# Designing a minibinder for a Flavobacteriaceae lipid kinase family protein

How can a small protein cover a hydrophobic surface while satisfying the backbone hydrogen bonds of the strand that runs through it? This site, on a diacylglycerol/lipid kinase family protein from Flavobacteriaceae, poses both problems at once. All structures and binding outcomes here are computed, not measured.

Target sequence: MDISWFLIVNPTAGNGKFDEKWKKIQAHLKNQKISYSFALTAHSKHEVTLAQQAINKGFTHIISVGGDGTLHHVINGIMTQNFIPTSKITVGVIPLGTGNDWIKTYGIS

Starting binder: MIFILFIFKASDIDPDARRYSELEEEALEYYRSRKLKALEKTKTEDGNYLFIFEDKNGNPWLVVFDKNGKVLHSKPLKVIELE

Backbone model:
């Protein structure tokens, strides 16, 4: 059974380059054959509702795409829901800030 | 452009989880001394802080601090590069 990811995406993130970054992220997910759905946040704390709705629909892989505010509210939604145990929920984080810095710093063997 | 995906279990955020104390102070010192901003940071409902940051070897960590800077929980993270 393939696992489908649910991406909660903040379109105001990315330092003015959101459209470019979001298109590239989706292309990478498709190239790696990762099944996903997504929703864009429309207001503050929308991530809380989106995360809980996704978990209620059966998503177990909830991915924050944005900055620290996006992650904050996604985590709040996950940690306050009662649909399934948190041990069955995988959280992912795709920061839209300084992705190149991560590659340099992370690239230890 | 390359994007990084950090992955962890939501239960890893639980402040009652066992500590990985052996790297705890070294990770704190690396964070504080480098003025390294957490790559992601958030505040839990309990008023604690959650950070994703790198240790001195470039390894990413999930760390939960209380408001006084005491580490409540830390765990190394899995990373997937989106190429």
């Amino acid at each position: 059974m393939d696992i489908s990811w649910f991406l909660i995406v903040n379109p105001t993130a990315g330092n003015g380059k959101f459209d470019e970054k979001w298109k590239k992220i989706q292309a990478h997910l498709k190239n790696q054959k990762i099944s996903y759905s997504f929703a864009l946040t429309a207001h503050s704390k929308h991530e809380v509702t989106l995360a809980q709705q996704a978990i209620n629909k059966g998503f177990t892989h909830i991915i924050s795409v944005g900055g620290d505010g996006t992650l904050h509210h996604v985590i709040n939604g996950i940690m306050t829901q009662n649909f399934i145990p948190t041990s069955k929920i995988t959280v992912g984080v795709i920061p839209l800030g300084t992705g190149n810095d991560w590659i340099k710093t992370y690239g230890i063997s | 452009m390359i994007f990084i995906l950090f992955i962890f279990k939501a239960s890893d955020i639980d402040p009652d989880a066992r500590r990985y104390s052996e790297l705890e102070e070294e990770a704190l010192e690396y964070y504080r001394s480098r003025k390294l901003k957490a790559l992601e940071k958030t505040k839990t409902e309990d008023g604690n802080y959650l950070f994703i940051f790198e240790d001195k070897n470039g390894n990413p960590w999930l760390v939960v601090f209380d408001k006084n800077g005491k580490v409540l929980h830390s765990k190394p993270l899995k990373v997937i590069e989106l190429e």

Binder strand 1 pairs with the target's strand, F6 with target V93 and F8 with target V91. Strand 2 meets the helix carrying target L71 and H72, and both ends of the binder lie near target H28. Residues belong to the binder unless marked as the target's. Each mutant is made from and compared with the reference, the best design so far.

1. What do L5W and E81M do? They give a poorer predicted binder, with no reliable placement on the target. In the reference, L5 nestles among target W5, G92, V93 and I94, a space tryptophan may overfill. E81 bonds to target Q32 through its backbone, which methionine could also do, so L5W is the likelier cause.

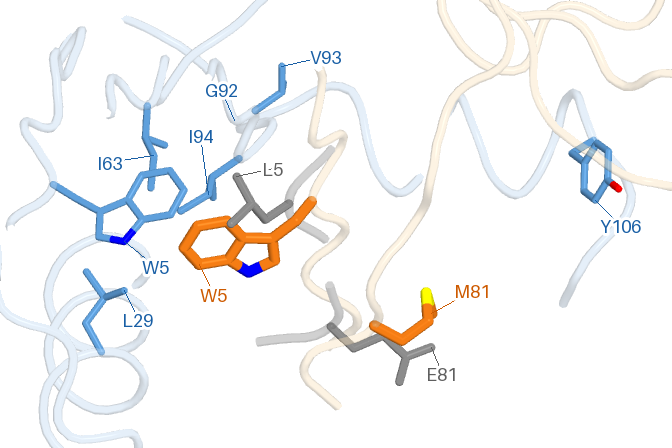
L5W and E81M are shown with target W5, L29 and I94, with old side chains gray, new ones orange and target residues blue. Each close-up shows one of several predicted models, with close polar atoms joined by dashes; the discussion ignores those that don't recur across predictions.

2. How do E40Q, T44V and E83N fare? The mutant is a better predicted binder and becomes the reference. Q40 still rests on target L71 and V93 but loses glutamate's hydrogen bond to the backbone of target D68. Position 44 makes no consistent contact, and position 83 keeps its backbone bond to target H28. Removing a charge beside hydrophobic residues and an aspartate may help, though no mutation is isolated.

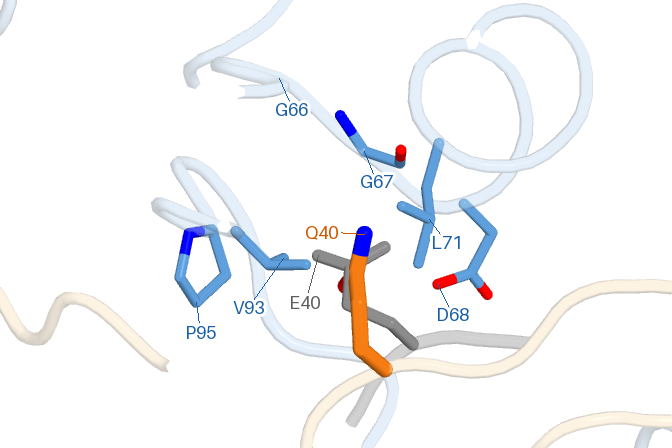
E40Q is shown with target D68, L71 and V93.

3. What follows from L36F, T42I and L82E? The result is a far poorer predicted binder that cannot be placed with confidence. L36 has no regular target partner, but T42 hydrogen-bonds to target H72, and L82 lies against target H28, L29 and I94. Isoleucine removes a hydroxyl and adds bulk, while glutamate brings charge to a largely nonpolar patch. Either could contribute.

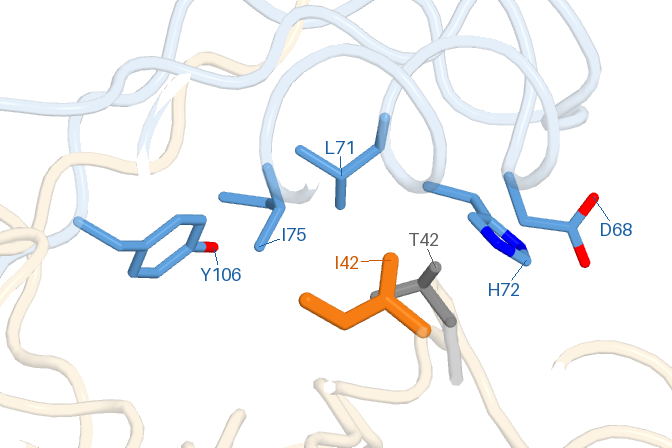
T42I is shown with target L71, H72 and I75.

4. And A38G with L82V? This mutant is also a far poorer predicted binder, with an uncertain binding mode. Valine may be too short to span target H28, L29 and I94 as L82 does. A38 has no lasting target contact, but glycine could loosen strand 2.

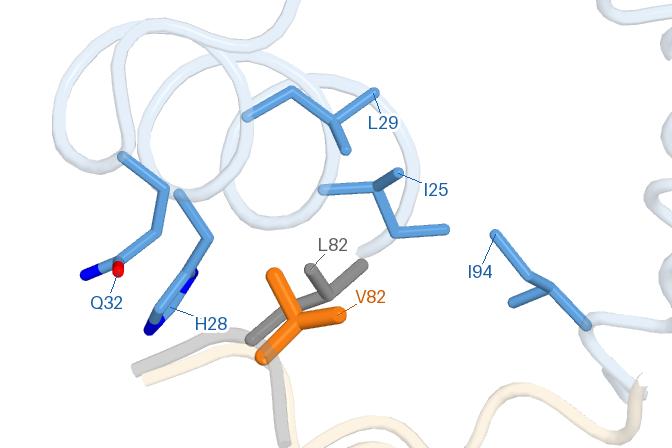
L82V is shown with target H28, L29 and I94.

5. What happens with L50F and F53G in strand 3? Predicted binding is about the same, so the reference stays. F50 settles against target L71 and I75, which leucine only grazes, while glycine gives up F53's marginal contact with target W102. The gain and loss may offset each other.

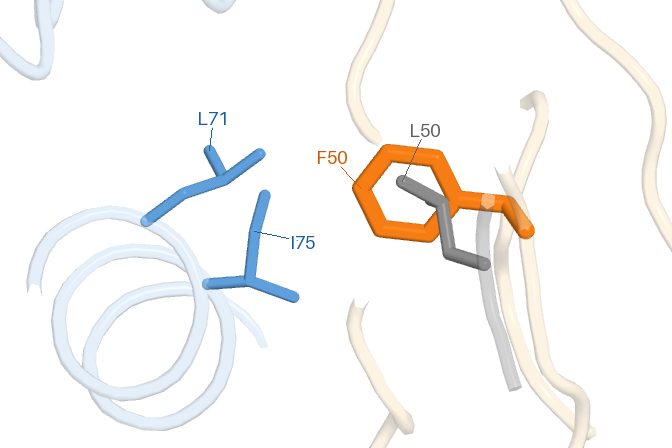
L50F is shown with target L71 and I75.

6. How does a mutant with A38V and L82Y compare? It is a poorer predicted binder. Position 38 still lacks a steady partner. Y82 meets target Q32 in place of target H28, L29 and I94, and the binder shifts, losing hydrogen bonds from T42 and E81. Tyrosine seems to fit leucine's niche badly.

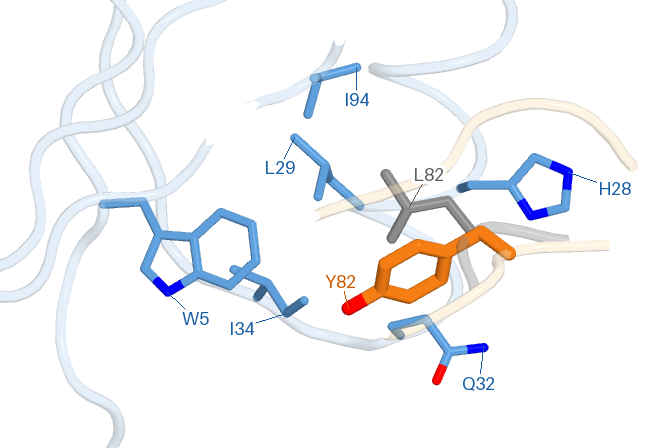
L82Y is shown with target H28, L29, Q32 and I94.

7. What do F3Y and I52V produce? They make a poorer predicted binder. Y3, in strand 1, retains target K21 and I25 but loses target K24 and H28. The shorter V52, in strand 3, no longer reaches target V93, and a bond between T42 and target H72 disappears. Reduced packing at either position could explain the decline.

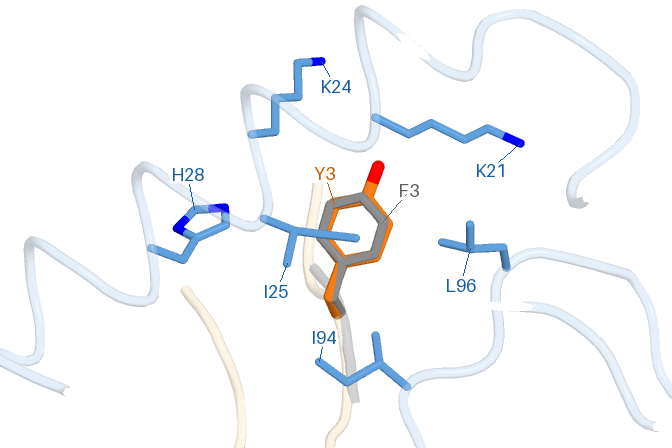
F3Y is shown with target K21, K24, I25 and H28.

8. What about F6W and I13F? The pair yields a poorer predicted binder. W6 preserves the backbone pairing with target V93 but trades target P95 for target W102. In the following loop, F13 covers target I75 and M79 just as isoleucine does. The larger side chains may fit less well, but the contacts offer no clear cause.

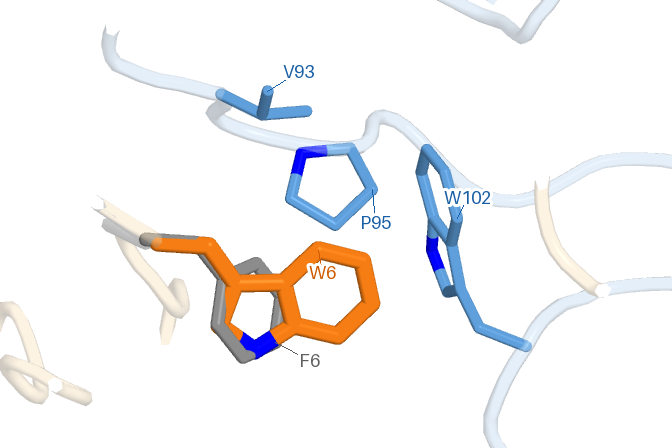
F6W is shown with target V93, P95 and W102.

9. Where do T42V and F65V lead? They give a comparable predicted binder and are not kept. V42 leaves target L71 and H72 for target I75, giving up threonine's hydrogen bonds. Position 65, in strand 4, has no stable contact before or after. The hydroxyl at 42 therefore appears dispensable.

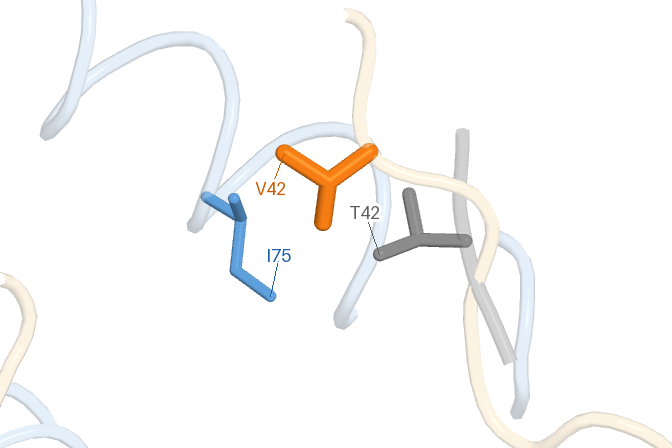
T42V is shown with target I75, with the old binder overlaid on the new pose.

10. What is the effect of F3L and K9L? The mutant is a far poorer predicted binder, and no dependable complex emerges. In the reference, F3 spreads across target K21, K24, I25 and H28, while K9 hydrogen-bonds to target T90. Leucine offers neither a broad ring nor a side-chain donor, so both ends of strand 1 may suffer.

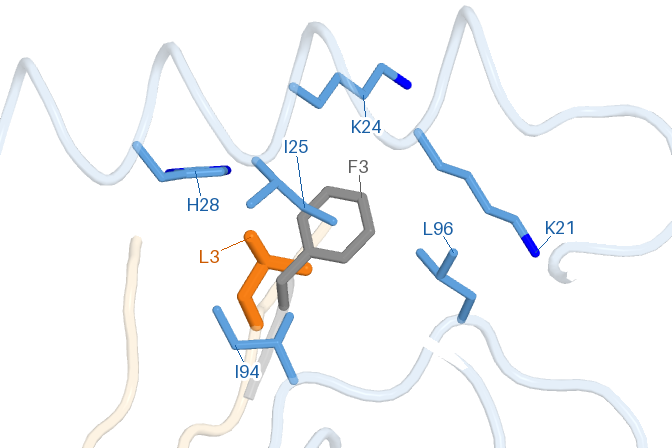
F3L is shown with target K21, K24, I25 and H28.

11. How do T42A and E45P in strand 2 perform? They make a better predicted binder, which becomes the reference. A42 stays against target L71 and H72 without threonine's hydrogen bonds. E45 only brushes target N76, whereas P45 rests its nonpolar ring on target M79. L5 also gains target I63, and Q40 gains target G67. Improved packing plausibly outweighs the lost bonds.

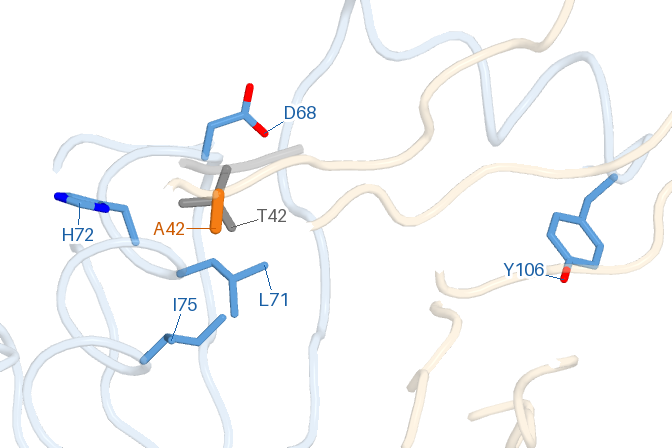
T42A is shown with target L71, H72 and I75.

12. What comes of K9W and N83Q? A far poorer predicted binder results, without a trustworthy pose. Terminal N83 only skims target H28 and Q32 in the reference, so suspicion falls on replacing K9, the partner of target T90. This agrees with mutant 10, although neither changes K9 alone.

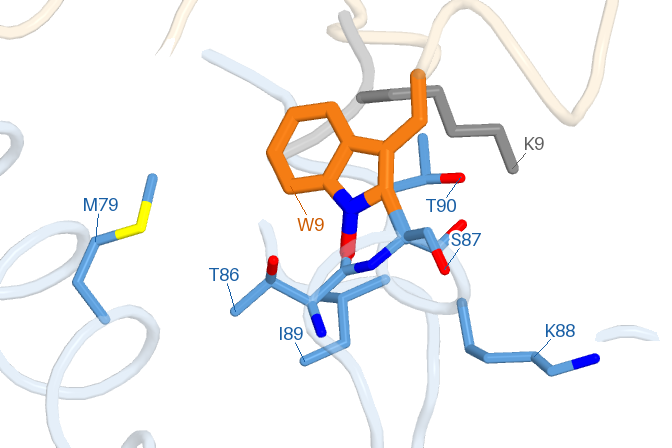
K9W is shown with target K88, I89 and T90.

13. What if F3I, F6I and K41R are combined? The combination is a poorer predicted binder. I3 loses target K21 and H28, and I6 keeps its backbone bond but loses target P95 and Y106. R41 preserves the salt bridge to target D68 and reaches target W102, but drops a backbone bond to that aspartate. Isoleucine probably covers too little of the surface the two rings occupy.

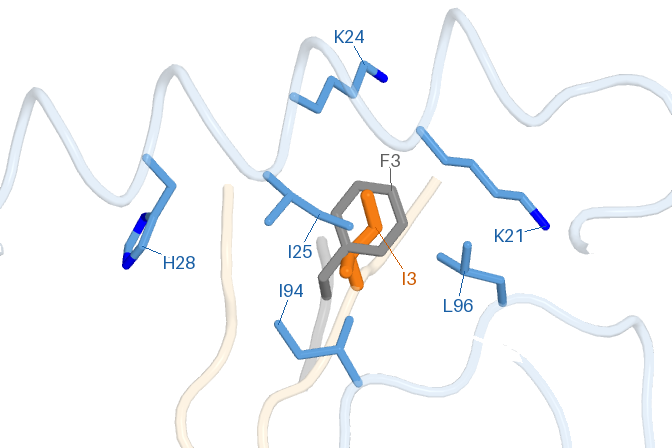
F3I is shown with target K21, K24, I25 and H28.

14. How do A10I and L39D change the picture? They give a far poorer predicted binder. Loop residue I10 adds contacts with target I78, M79 and V91, yet the binder shifts, breaking the bonds from K9 to target T90 and from S11 to target T86. D39 loses leucine's contact with target W102. Bulk at 10 may pry the loop away, and charge at 39 may suit the tryptophan surface poorly.

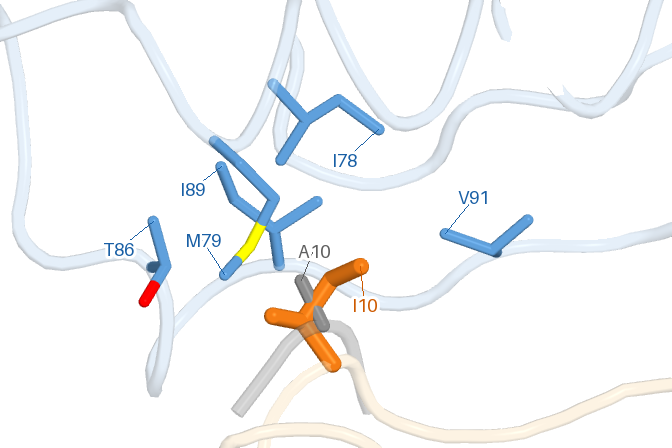
A10I is shown with target I78, M79, T86, I89 and V91.

15. What do I4Y and L39I bring? The mutant is a better predicted binder, and both mutations carry forward. Position 4 exchanges packing against target W102 and I108 for glancing contacts with target V93, I94 and P95. Position 39 stays hydrophobic but moves from target W102 to target P95. These contacts do not readily explain the gain.

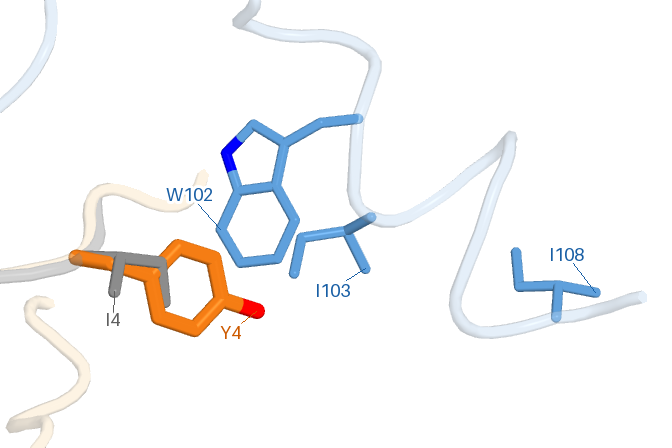
I4Y is shown with target W102, I103 and I108.

16. How do F3E and P45L turn out? They produce a poorer predicted binder. E3 keeps target K21 and I25 but loses target L96, while L45 keeps target M79 and adds target T80. The binder shifts, and L5 parts from target I63. A carboxylate beside target I25 may be costly despite the neighboring lysine.

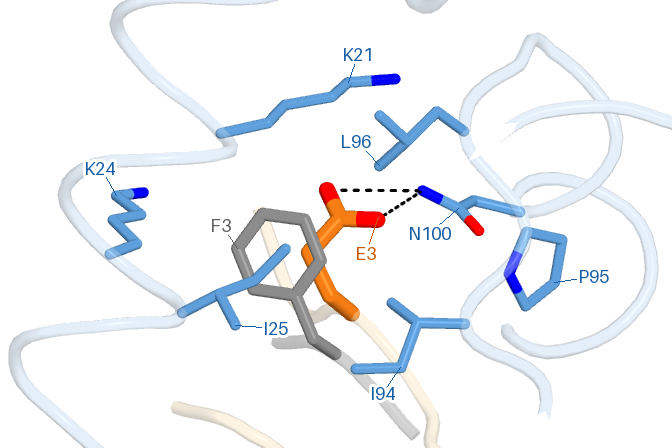
F3E is shown with target K21, I25 and L96.

17. What results from D14E and P60Y? This mutant is a better predicted binder and becomes the reference. Loop residue D14 has no persistent contact, whereas E14 lies against target M79. Position 60, in strand 4, has no steady partner in either form. Glutamate's extra methylene may supply useful reach, though an indirect effect of Y60 remains possible.

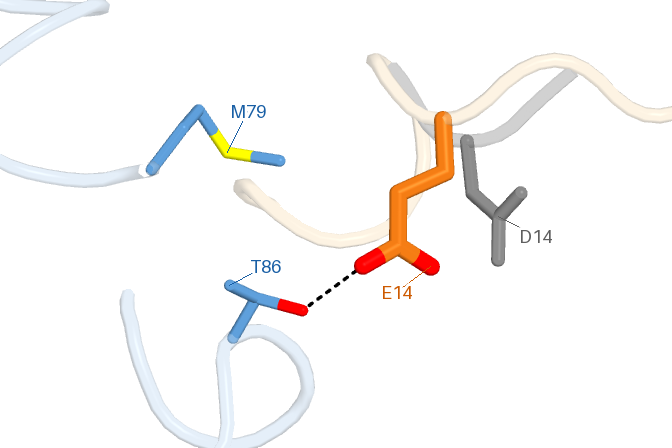
D14E is shown with target M79 and T86.

The best design overall is mutant 17, a far better predicted binder than the start, with a confidently modelled interface. It carries I4Y, D14E, L39I, E40Q, T42A, T44V, E45P, P60Y and E83N.

Final binder: MIFYLFIFKASDIEPDARRYSELEEEALEYYRSRKLKAIQKAKVPDGNYLFIFEDKNGNYWLVVFDKNGKVLHSKPLKVIELN

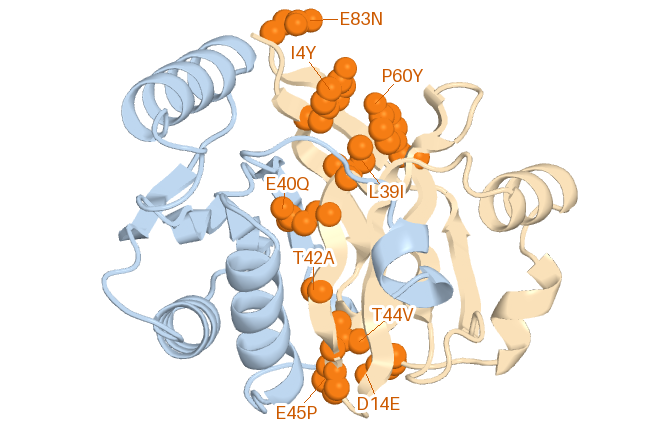
The final complex is shown with the target pale blue, the binder pale orange and side chains that differ from the start as orange spheres.

What does this target want from a binder? Because the mutations come in groups, preferences at single positions are inferences. The predictions favor a strand paired with target V91 and V93, with phenylalanine at 3 and 6, leucine at 5, lysine at 9 to bond with target T90, and a small alanine at 10. Elsewhere they favor leucine at 82 against target H28, L29 and I94, and isoleucine at 52 to reach target V93.

Along strand 2, they favor a hydrophobic residue at 39, neutral glutamine at 40 and compact nonpolar residues at 42, 44 and 45, while K41 forms a salt bridge with target D68. P45 and E14 join I13 around target M79. They disfavor extra bulk at 5 and 10, acidic side chains at 3, 39 and 82, hydrophobic replacements for K9, and even modest substitutions for F3 or L82.